Client: How does a nanobody grip a helical surface where a small hydrophobic patch lies among charged and polar side chains? My target is an XRE family transcriptional regulator from Cytophagales, possibly a single domain of it.

Target: MTQQQFMDFFQDVLISVYANIRDLREKQGFADPEEQDYLRGRLVSYEEILELFRMSARDTGINSRELGL

Starting nanobody: EVQLVESGGGLVQPGRSLTLSCAASGFTVELYIMGWYRQAPGKQRELVAAIMGGATRYADSVKGRFTISRDNAKNSIYLQMNSLRPEDTALYYCALTVDNYLSTNDSYWSYWGQGTQVTVSS

Structure prediction before any mutation:
């Protein structure tokens, strides 16, 4: 695996992560109250995982902005 | 009504630069996977670059030379094209998909602009 193949893979996944987060936020705008806790829980999970990537990037000397984080 | 309007194409010599713009209306560019495709004469359309959030993806043939960007305040995306080659000659399209996955198959992209011509010739 080349560094460019890894970066392409990472960028593809990150694009889809951001698209899913925006879809969940859009659903919060009109979901019934009983669904709001579920949608919030999913959003929190995405944000926690993104924060793990950001913390690991910081700890290893990688610029998060260059990765699209 | 969703509209995408490309601009900035033209005739340039090899090695020169151009910036393409895509002004969007009827939707918010920040909310969607946005991209640039190009189609050379006699060839299929190919994905050149895509952007969502802070993440970007490029075709191998343009990496290091082209940069996609987004300006949310102007509701626009851009393609900075440096070190242009004759092989970059094509009609360039701005597009968006409503899917949550980046596909290079152009049939999955929902809305398209009219295209702006880039011609790289001596």
């Amino acid at each position: 695996m080349t560094q460019q193949q890894f970066m392409d893979f990472f960028q593809d996944v990150l694009i889809s992560v951001y698209a899913n987060i925006r879809d969940l936020r859009e659903k919060q705008g009109f979901a019934d109250p009983e669904e709001q806790d579920y949608l919030r829980g999913r959003l929190v999970s995405y944000e926690e995982i993104l924060e793990l990537f950001r913390m690991s990037a910081r700890d290893t000397g990688i610029n998060s902005r260059e990765l699209g984080l | 009504e969703v509209q995408l309007v490309e601009s900035g194409g033209g005739l340039v010599q090899p090695g020169r630069s151009l910036t393409l713009s895509c002004a969007a209306s009827g939707f918010t560019v920040e909310l969607y996977i946005m991209g640039w495709y190009r189609q050379a004469p006699g060839k299929q359309r190919e994905l050149v670059a895509a952007i969502m959030g802070g993440a970007t993806r490029y075709a191998d043939s343009v990496k290091g030379r082209f940069t996609i960007s987004r300006d949310n305040a102007k509701n626009s995306i851009y393609l900075q094209m440096n070190s242009l080659r004759p092989e970059d000659t094509a009609l360039y399209y701005c597009a968006l998909t409503v899917d949550n996955y980046l596909s290079t198959n152009d049939s999955y992209w929902s809305y398209w602009g009219q295209g702006t011509q880039v011609t790289v010739s001596s």

Consultant: It has to cover the patch while accommodating the charges. All structures and binding outcomes here are computed predictions, with no assay behind them. Numbering is sequential along each chain and follows no antibody scheme.

At the start, binder Ile33, Met52, Ala55 and Leu102 surround target Ile15. On one side, binder Arg57 forms salt bridges with target Asp8 and Asp12; on the other, binder Glu30 pairs with target Arg22.

Client: What do the nanobody mutations I33F+N100H do?

Consultant: This candidate is predicted to bind far worse. Originally, Ile33 in CDR1 rests against target Ile15 and Ala19, while Asn100 in CDR3 touches Ala19 and has a backbone hydrogen bond to target Ser16. With both rings introduced, no reliable binding arrangement emerges. Crowding is plausible, but neither mutation can be blamed alone.

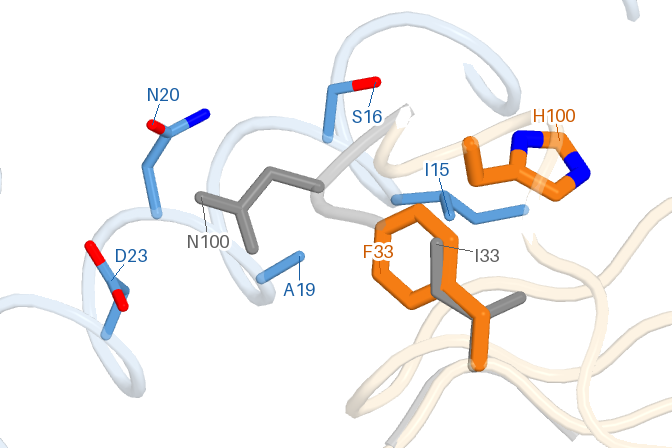
I33F+N100H is overlaid on the earlier pose near target Ile15, Ser16 and Ala19, with old side chains gray, new ones orange and target residues blue. Dashes in these pictures mark polar contacts in a single prediction; some don't hold up in repeat predictions, and the text doesn't count them.

Client: What about L102H, in CDR3?

Consultant: It is a poorer predicted binder than the start. Leucine contacts target Ile15, whereas the histidine variant cannot be placed with confidence. A polar ring probably suits that hydrocarbon neighbor less well.

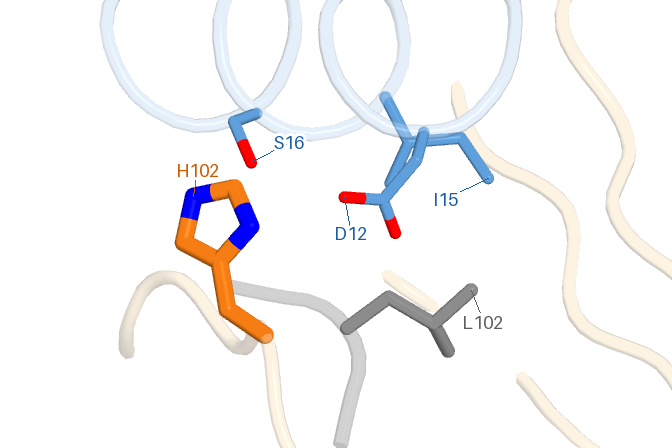
L102H is shown with target Asp12, Ile15 and Ser16.

Client: And G54A, in CDR2?

Consultant: That is predicted to be very damaging. Binder Gly54 only grazes target Tyr18 and Gly68, yet alanine leaves the complex uncertain. There may be no room for a methyl group, or the loop may need a backbone shape that favors glycine.

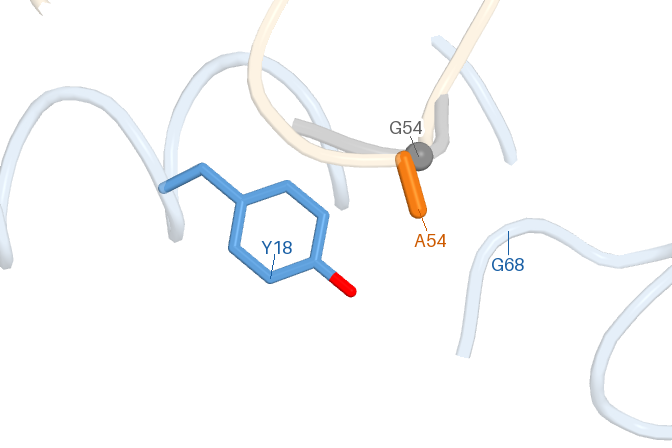
G54A appears beside target Tyr18 and Gly68.

Client: How does L102F fare?

Consultant: It is predicted to boost binding, and becomes the working design. Phenylalanine keeps leucine's contact with target Ile15 and also reaches Asp12. A backbone hydrogen bond to target Ser16 appears here, while the one from binder Asn100 disappears. The broad, nonpolar ring seems to cover this stretch of helix more fully.

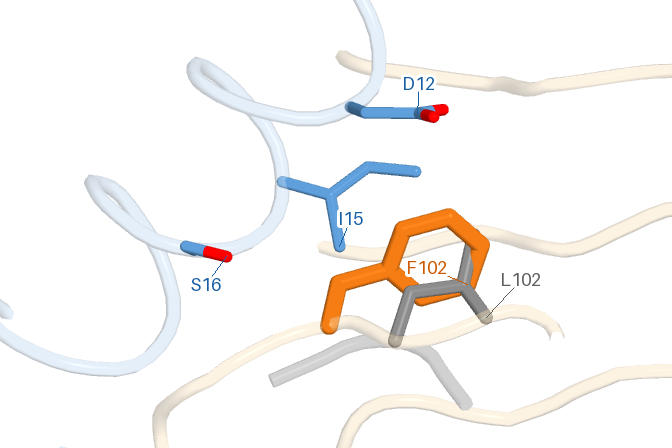
Target Asp12, Ile15 and Ser16 frame L102F.

Client: What happens with I33W?

Consultant: The candidate is far inferior to the working design by the score. Isoleucine's fit against target Ile15 and Ala19 gives way to an unresolved interface. Tryptophan is probably too bulky for this central spot.

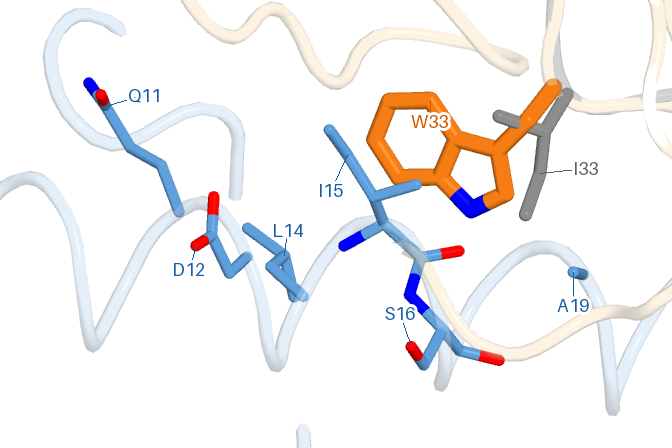
I33W is laid onto the earlier pose, near target residues including Ile15 and Ala19.

Client: And I33R?

Consultant: Predicted binding diminishes sharply. Arginine yields no dependable arrangement to replace isoleucine's contacts with target Ile15 and Ala19. Although the target has acidic residues nearby, burying a long, charged side chain on this nonpolar patch is likely to be costly.

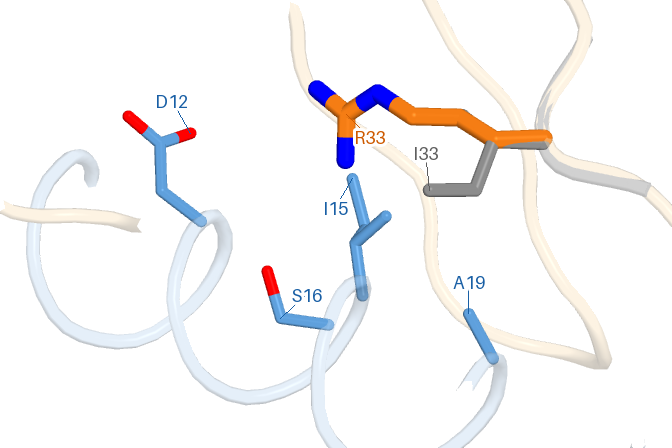
I33R is overlaid on the earlier pose beside target Asp12, Ile15, Ser16 and Ala19.

Client: What does G53L do in CDR2?

Consultant: It is predicted to bind worse. Leucine lies against target Tyr18, which glycine only brushes, but neighboring binder Met52 loses its contact with target Ile15. The loop may be trading a central contact for a less useful peripheral one.

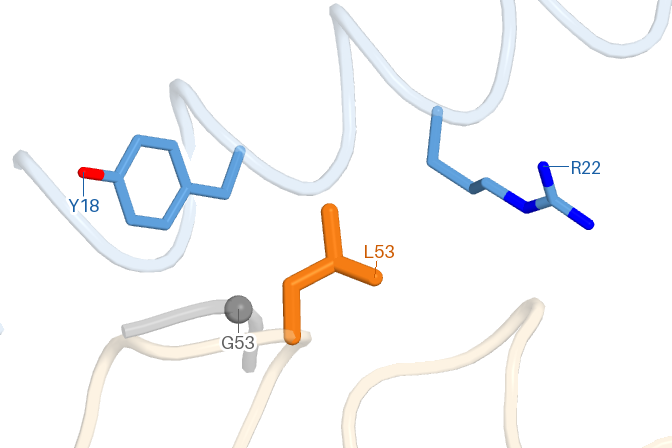
G53L is drawn with target Tyr18 and Arg22.

Client: How about F102Y?

Consultant: Tyrosine makes a poorer predicted binder. Like phenylalanine, it meets target Asp12 and Ile15 and keeps the backbone hydrogen bond to Ser16, so the contacts do not explain the difference. Partial burial of the added hydroxyl is one possibility.

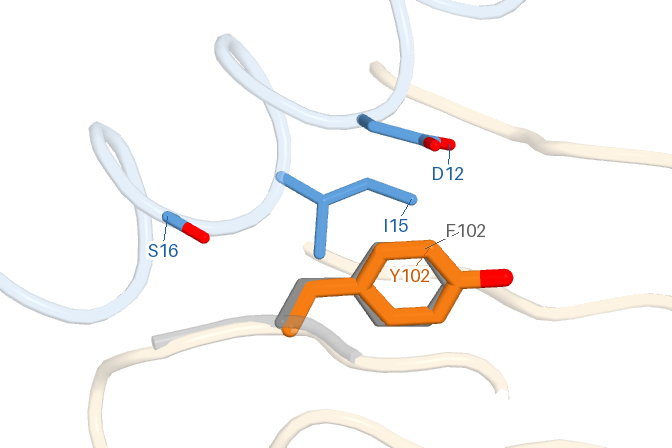
F102Y sits alongside target Asp12, Ile15 and Ser16.

Client: And F102I?

Consultant: It is predicted to be strongly damaging. Phenylalanine engages target Asp12, Ile15 and Ser16, but with isoleucine the nanobody has no convincing placement. Hydrophobicity alone appears insufficient: a shorter side chain, branched near the backbone, may have the wrong shape.

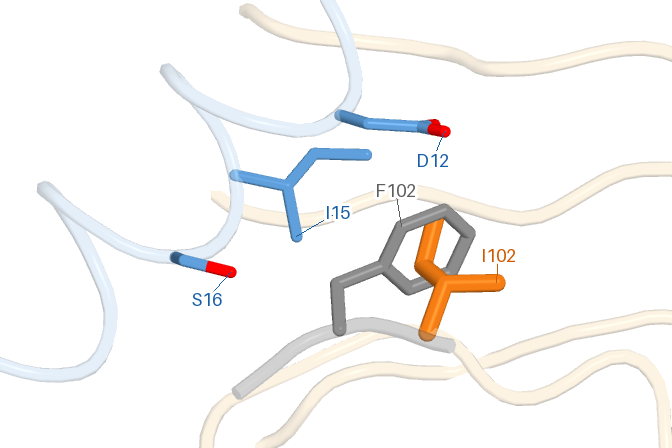
F102I is viewed against target Asp12, Ile15 and Ser16.

Client: What comes of I33M?

Consultant: This candidate is inferior by the score. Methionine preserves the contacts with target Ile15 and Ala19, and binder Asn100 even gains a backbone hydrogen bond to target Asn20. That leaves the decline unexplained, though flexible methionine may cost more to hold still than isoleucine.

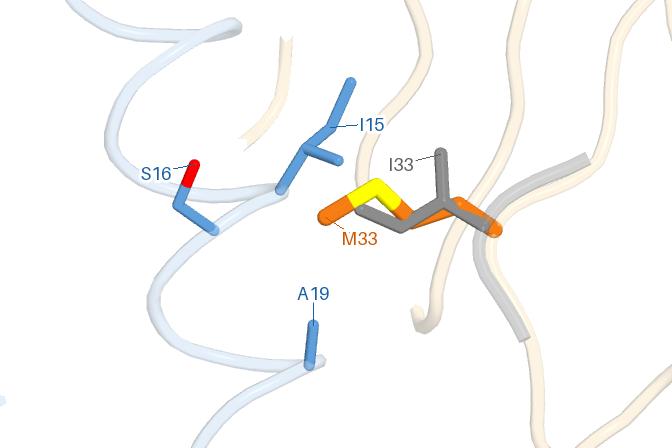
I33M appears with target Ile15, Ser16 and Ala19.

Client: What about V98L+F102L, both in CDR3?

Consultant: Together they are predicted to diminish binding. Binder Val98 has no steady contact, and Leu98 merely skims target Arg22. Binder Leu102 retains target Ile15 but loses Asp12, and the backbone hydrogen bond to target Ser16 returns to binder Asn100. Undoing L102F could account for the result; the separate effect of V98L is unknown.

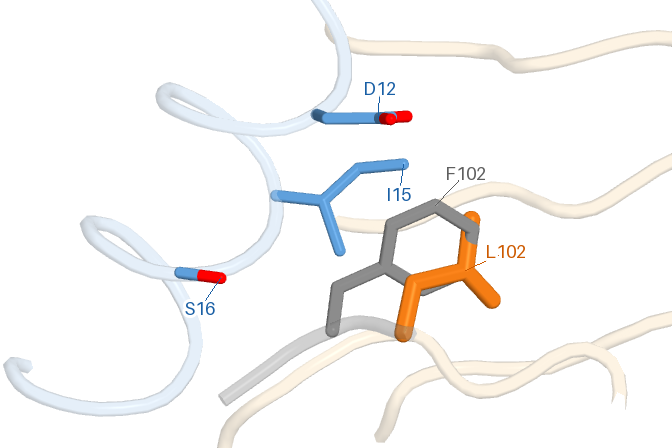
The F102L mutation is shown near target Asp12, Ile15 and Ser16.

Client: How does E30Y+T56L compare?

Consultant: It is a much poorer predicted binder. In the working design, Glu30 forms a salt bridge with target Arg22, and Thr56 lightly touches target Gln11 and Ile15. The candidate gives no trustworthy contacts to compare. Losing the charge pair may matter, but the two mutations cannot be disentangled.

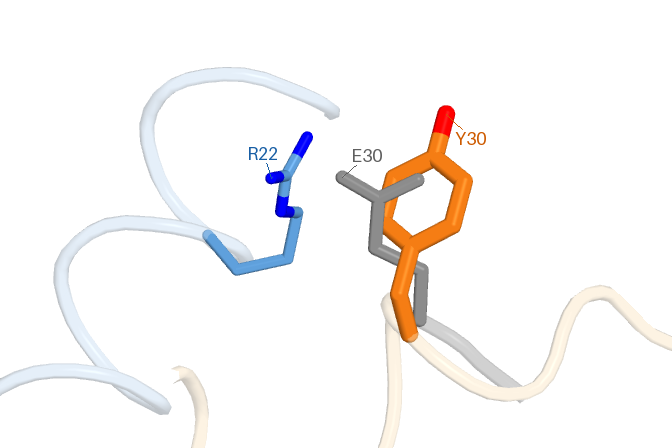
E30Y is laid onto the earlier pose next to target Arg22.

Client: And A50M, in CDR2?

Consultant: By the score, it is greatly inferior. Binder Ala50 just reaches target Ile15, and with methionine the binding geometry becomes uncertain. A light contact need not mean spare room, and the longer chain may crowd the interface.

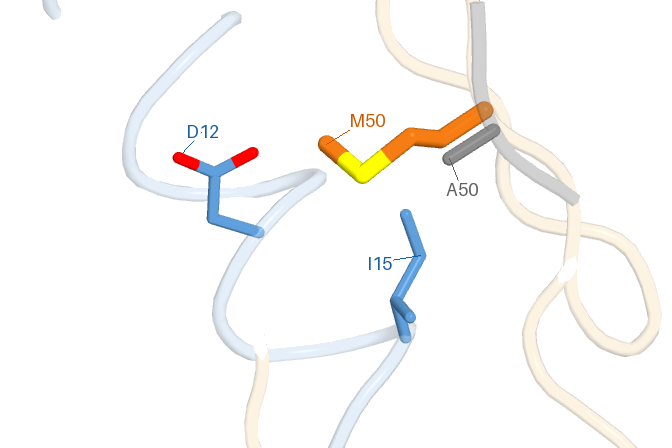
A50M is pictured with target Asp12 and Ile15.

Client: What does T97L do in CDR3?

Consultant: It is predicted to be advantageous, and joins L102F in the working design. Neither threonine nor leucine makes steady contact with the target, so the contacts offer no explanation. The effect could be indirect, through the way CDR3 is supported.

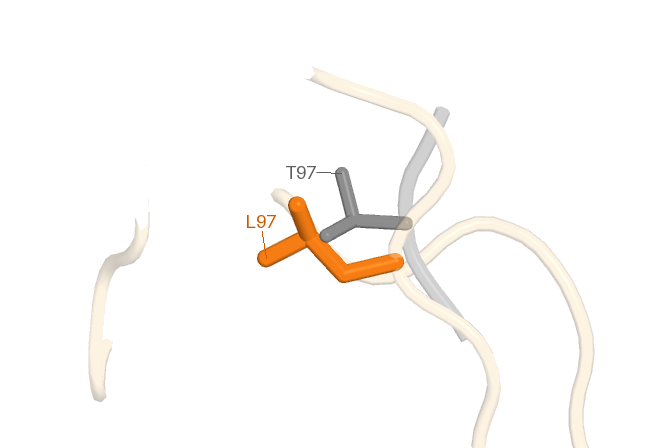
T97L is shown with no target residue close enough to draw.

Client: What about Y32W+I33F, in CDR1?

Consultant: The pair is predicted to bind much worse. Beforehand, binder Tyr32 leans on target Arg22, and binder Ile33 on target Ile15 and Ala19; afterward, no credible complex emerges. Enlarging adjacent residues may overfill the site. I33F is suspect, given the other mutations there, but no candidate isolates it.

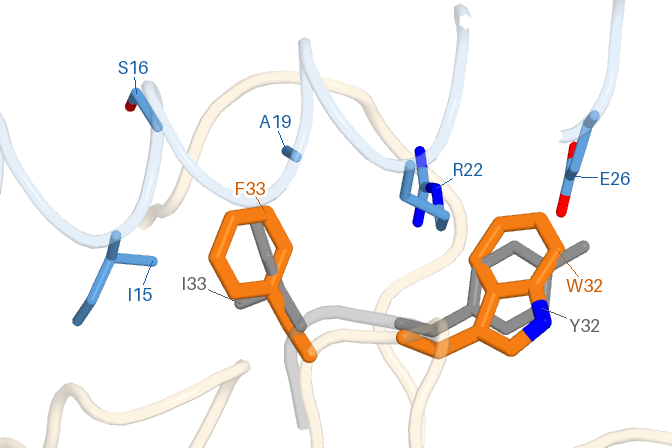
Y32W+I33F appears with target Ile15, Ala19, Arg22 and Glu26.

Client: How does V98T fare?

Consultant: It is predicted to be tolerated, with essentially no change, and the working design keeps valine. Threonine gives up valine's now faint contact with target Arg22, and binder Asn100 no longer rests against target Asp23. Neither contact seems to contribute much.

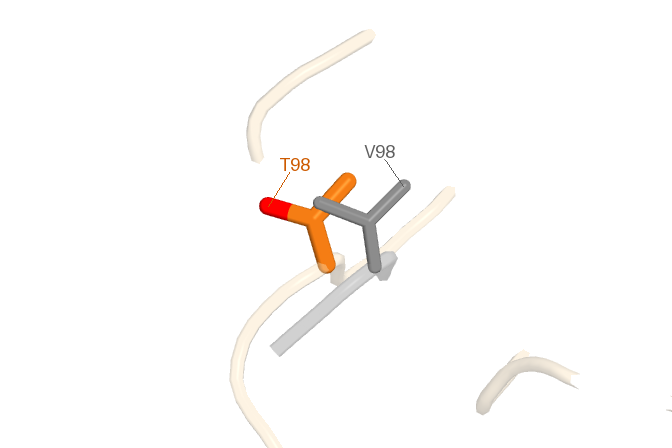
V98T is drawn without target residues, as none lies near enough.

Client: And L31W+N100S?

Consultant: This candidate is predicted to bind better and becomes the working design. In CDR1, Trp31 keeps the backbone hydrogen bond to target Arg22 but loses leucine's packing against it. Binder Ser100 still touches target Ala19 and Asn20, while shedding asparagine's contact and hydrogen bond with target Asp23. These losses do not explain the gain, and neither mutation can take the credit alone.

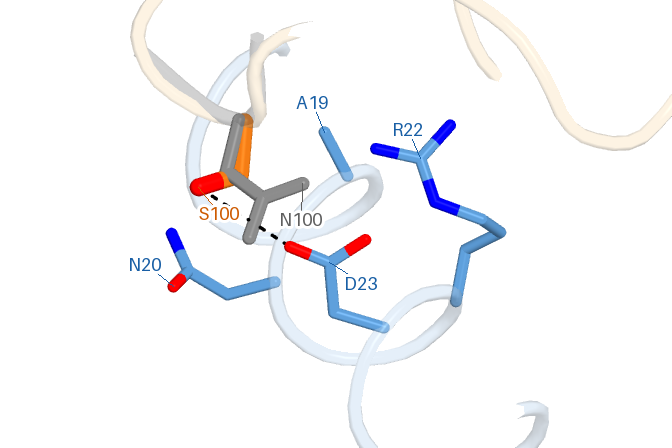
N100S is shown among target Ala19, Asn20, Arg22 and Asp23.

Client: What happens with F102N?

Consultant: It is predicted to diminish binding severely. Phenylalanine's contacts with target Asp12, Ile15 and Ser16 have no reliable counterpart in this candidate. A small, polar amide probably cannot replace the ring's nonpolar surface.

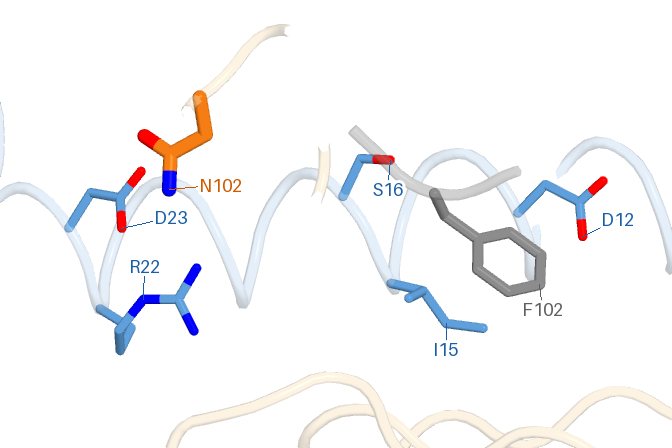
F102N is overlaid on the earlier pose, with target residues including Asp12, Ile15 and Ser16.

Client: How about I33L+R57K?

Consultant: The combination is far inferior by the score. Binder Ile33 ordinarily meets target Ile15 and Ala19, and binder Arg57 bridges target Asp8 and Asp12; the candidate's placement is unresolved. Hydrophobicity and charge are conserved, so geometry may matter, whether isoleucine's branching, arginine's broad charged tip or both.

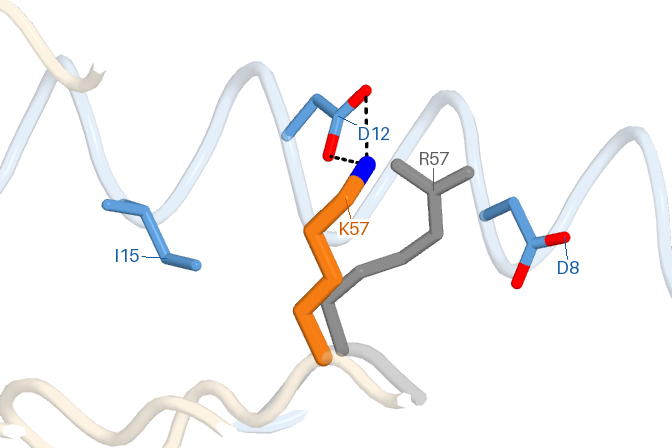
R57K is displayed beside target Asp8, Asp12 and Ile15.

Client: Which design comes out best overall?

Consultant: The one carrying L31W+T97L+N100S+L102F. It is a far better predicted binder than the start, with moderate confidence in its modelled interface.

Final nanobody: EVQLVESGGGLVQPGRSLTLSCAASGFTVEWYIMGWYRQAPGKQRELVAAIMGGATRYADSVKGRFTISRDNAKNSIYLQMNSLRPEDTALYYCALLVDSYFSTNDSYWSYWGQGTQVTVSS

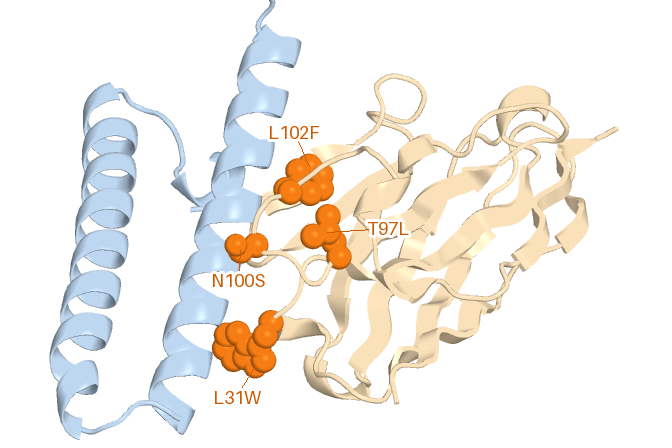
The whole final complex shows the target in pale blue and the binder in pale orange, with side chains that differ from the start as orange spheres.

Client: So what does this target want from a binder?

Consultant: The predictions favor a closely fitted hydrophobic cluster around target Ile15, made of binder Ile33, Met52, Ala55 and Phe102. Among the residues tried, position 33 does best with compact isoleucine and position 102 with a nonpolar aromatic ring.

Around that center, the modelled complex meets target Asp8 and Asp12 with positive charge from binder Arg57, with Lys63 also pairing with Asp8. Binder Trp31 and Tyr32 engage target Arg22, and Tyr32 hydrogen-bonds to target Glu26. In the binder, Leu97 is favored without a steady target contact, and Trp31 and Ser100 are supported only as a pair.

The predictions argue against enlarging binder Ala50, Gly53 or Gly54, putting bulk or charge at position 33, or adding polarity at position 102. They also caution against chasing extra contacts, which can accompany worse predicted binding.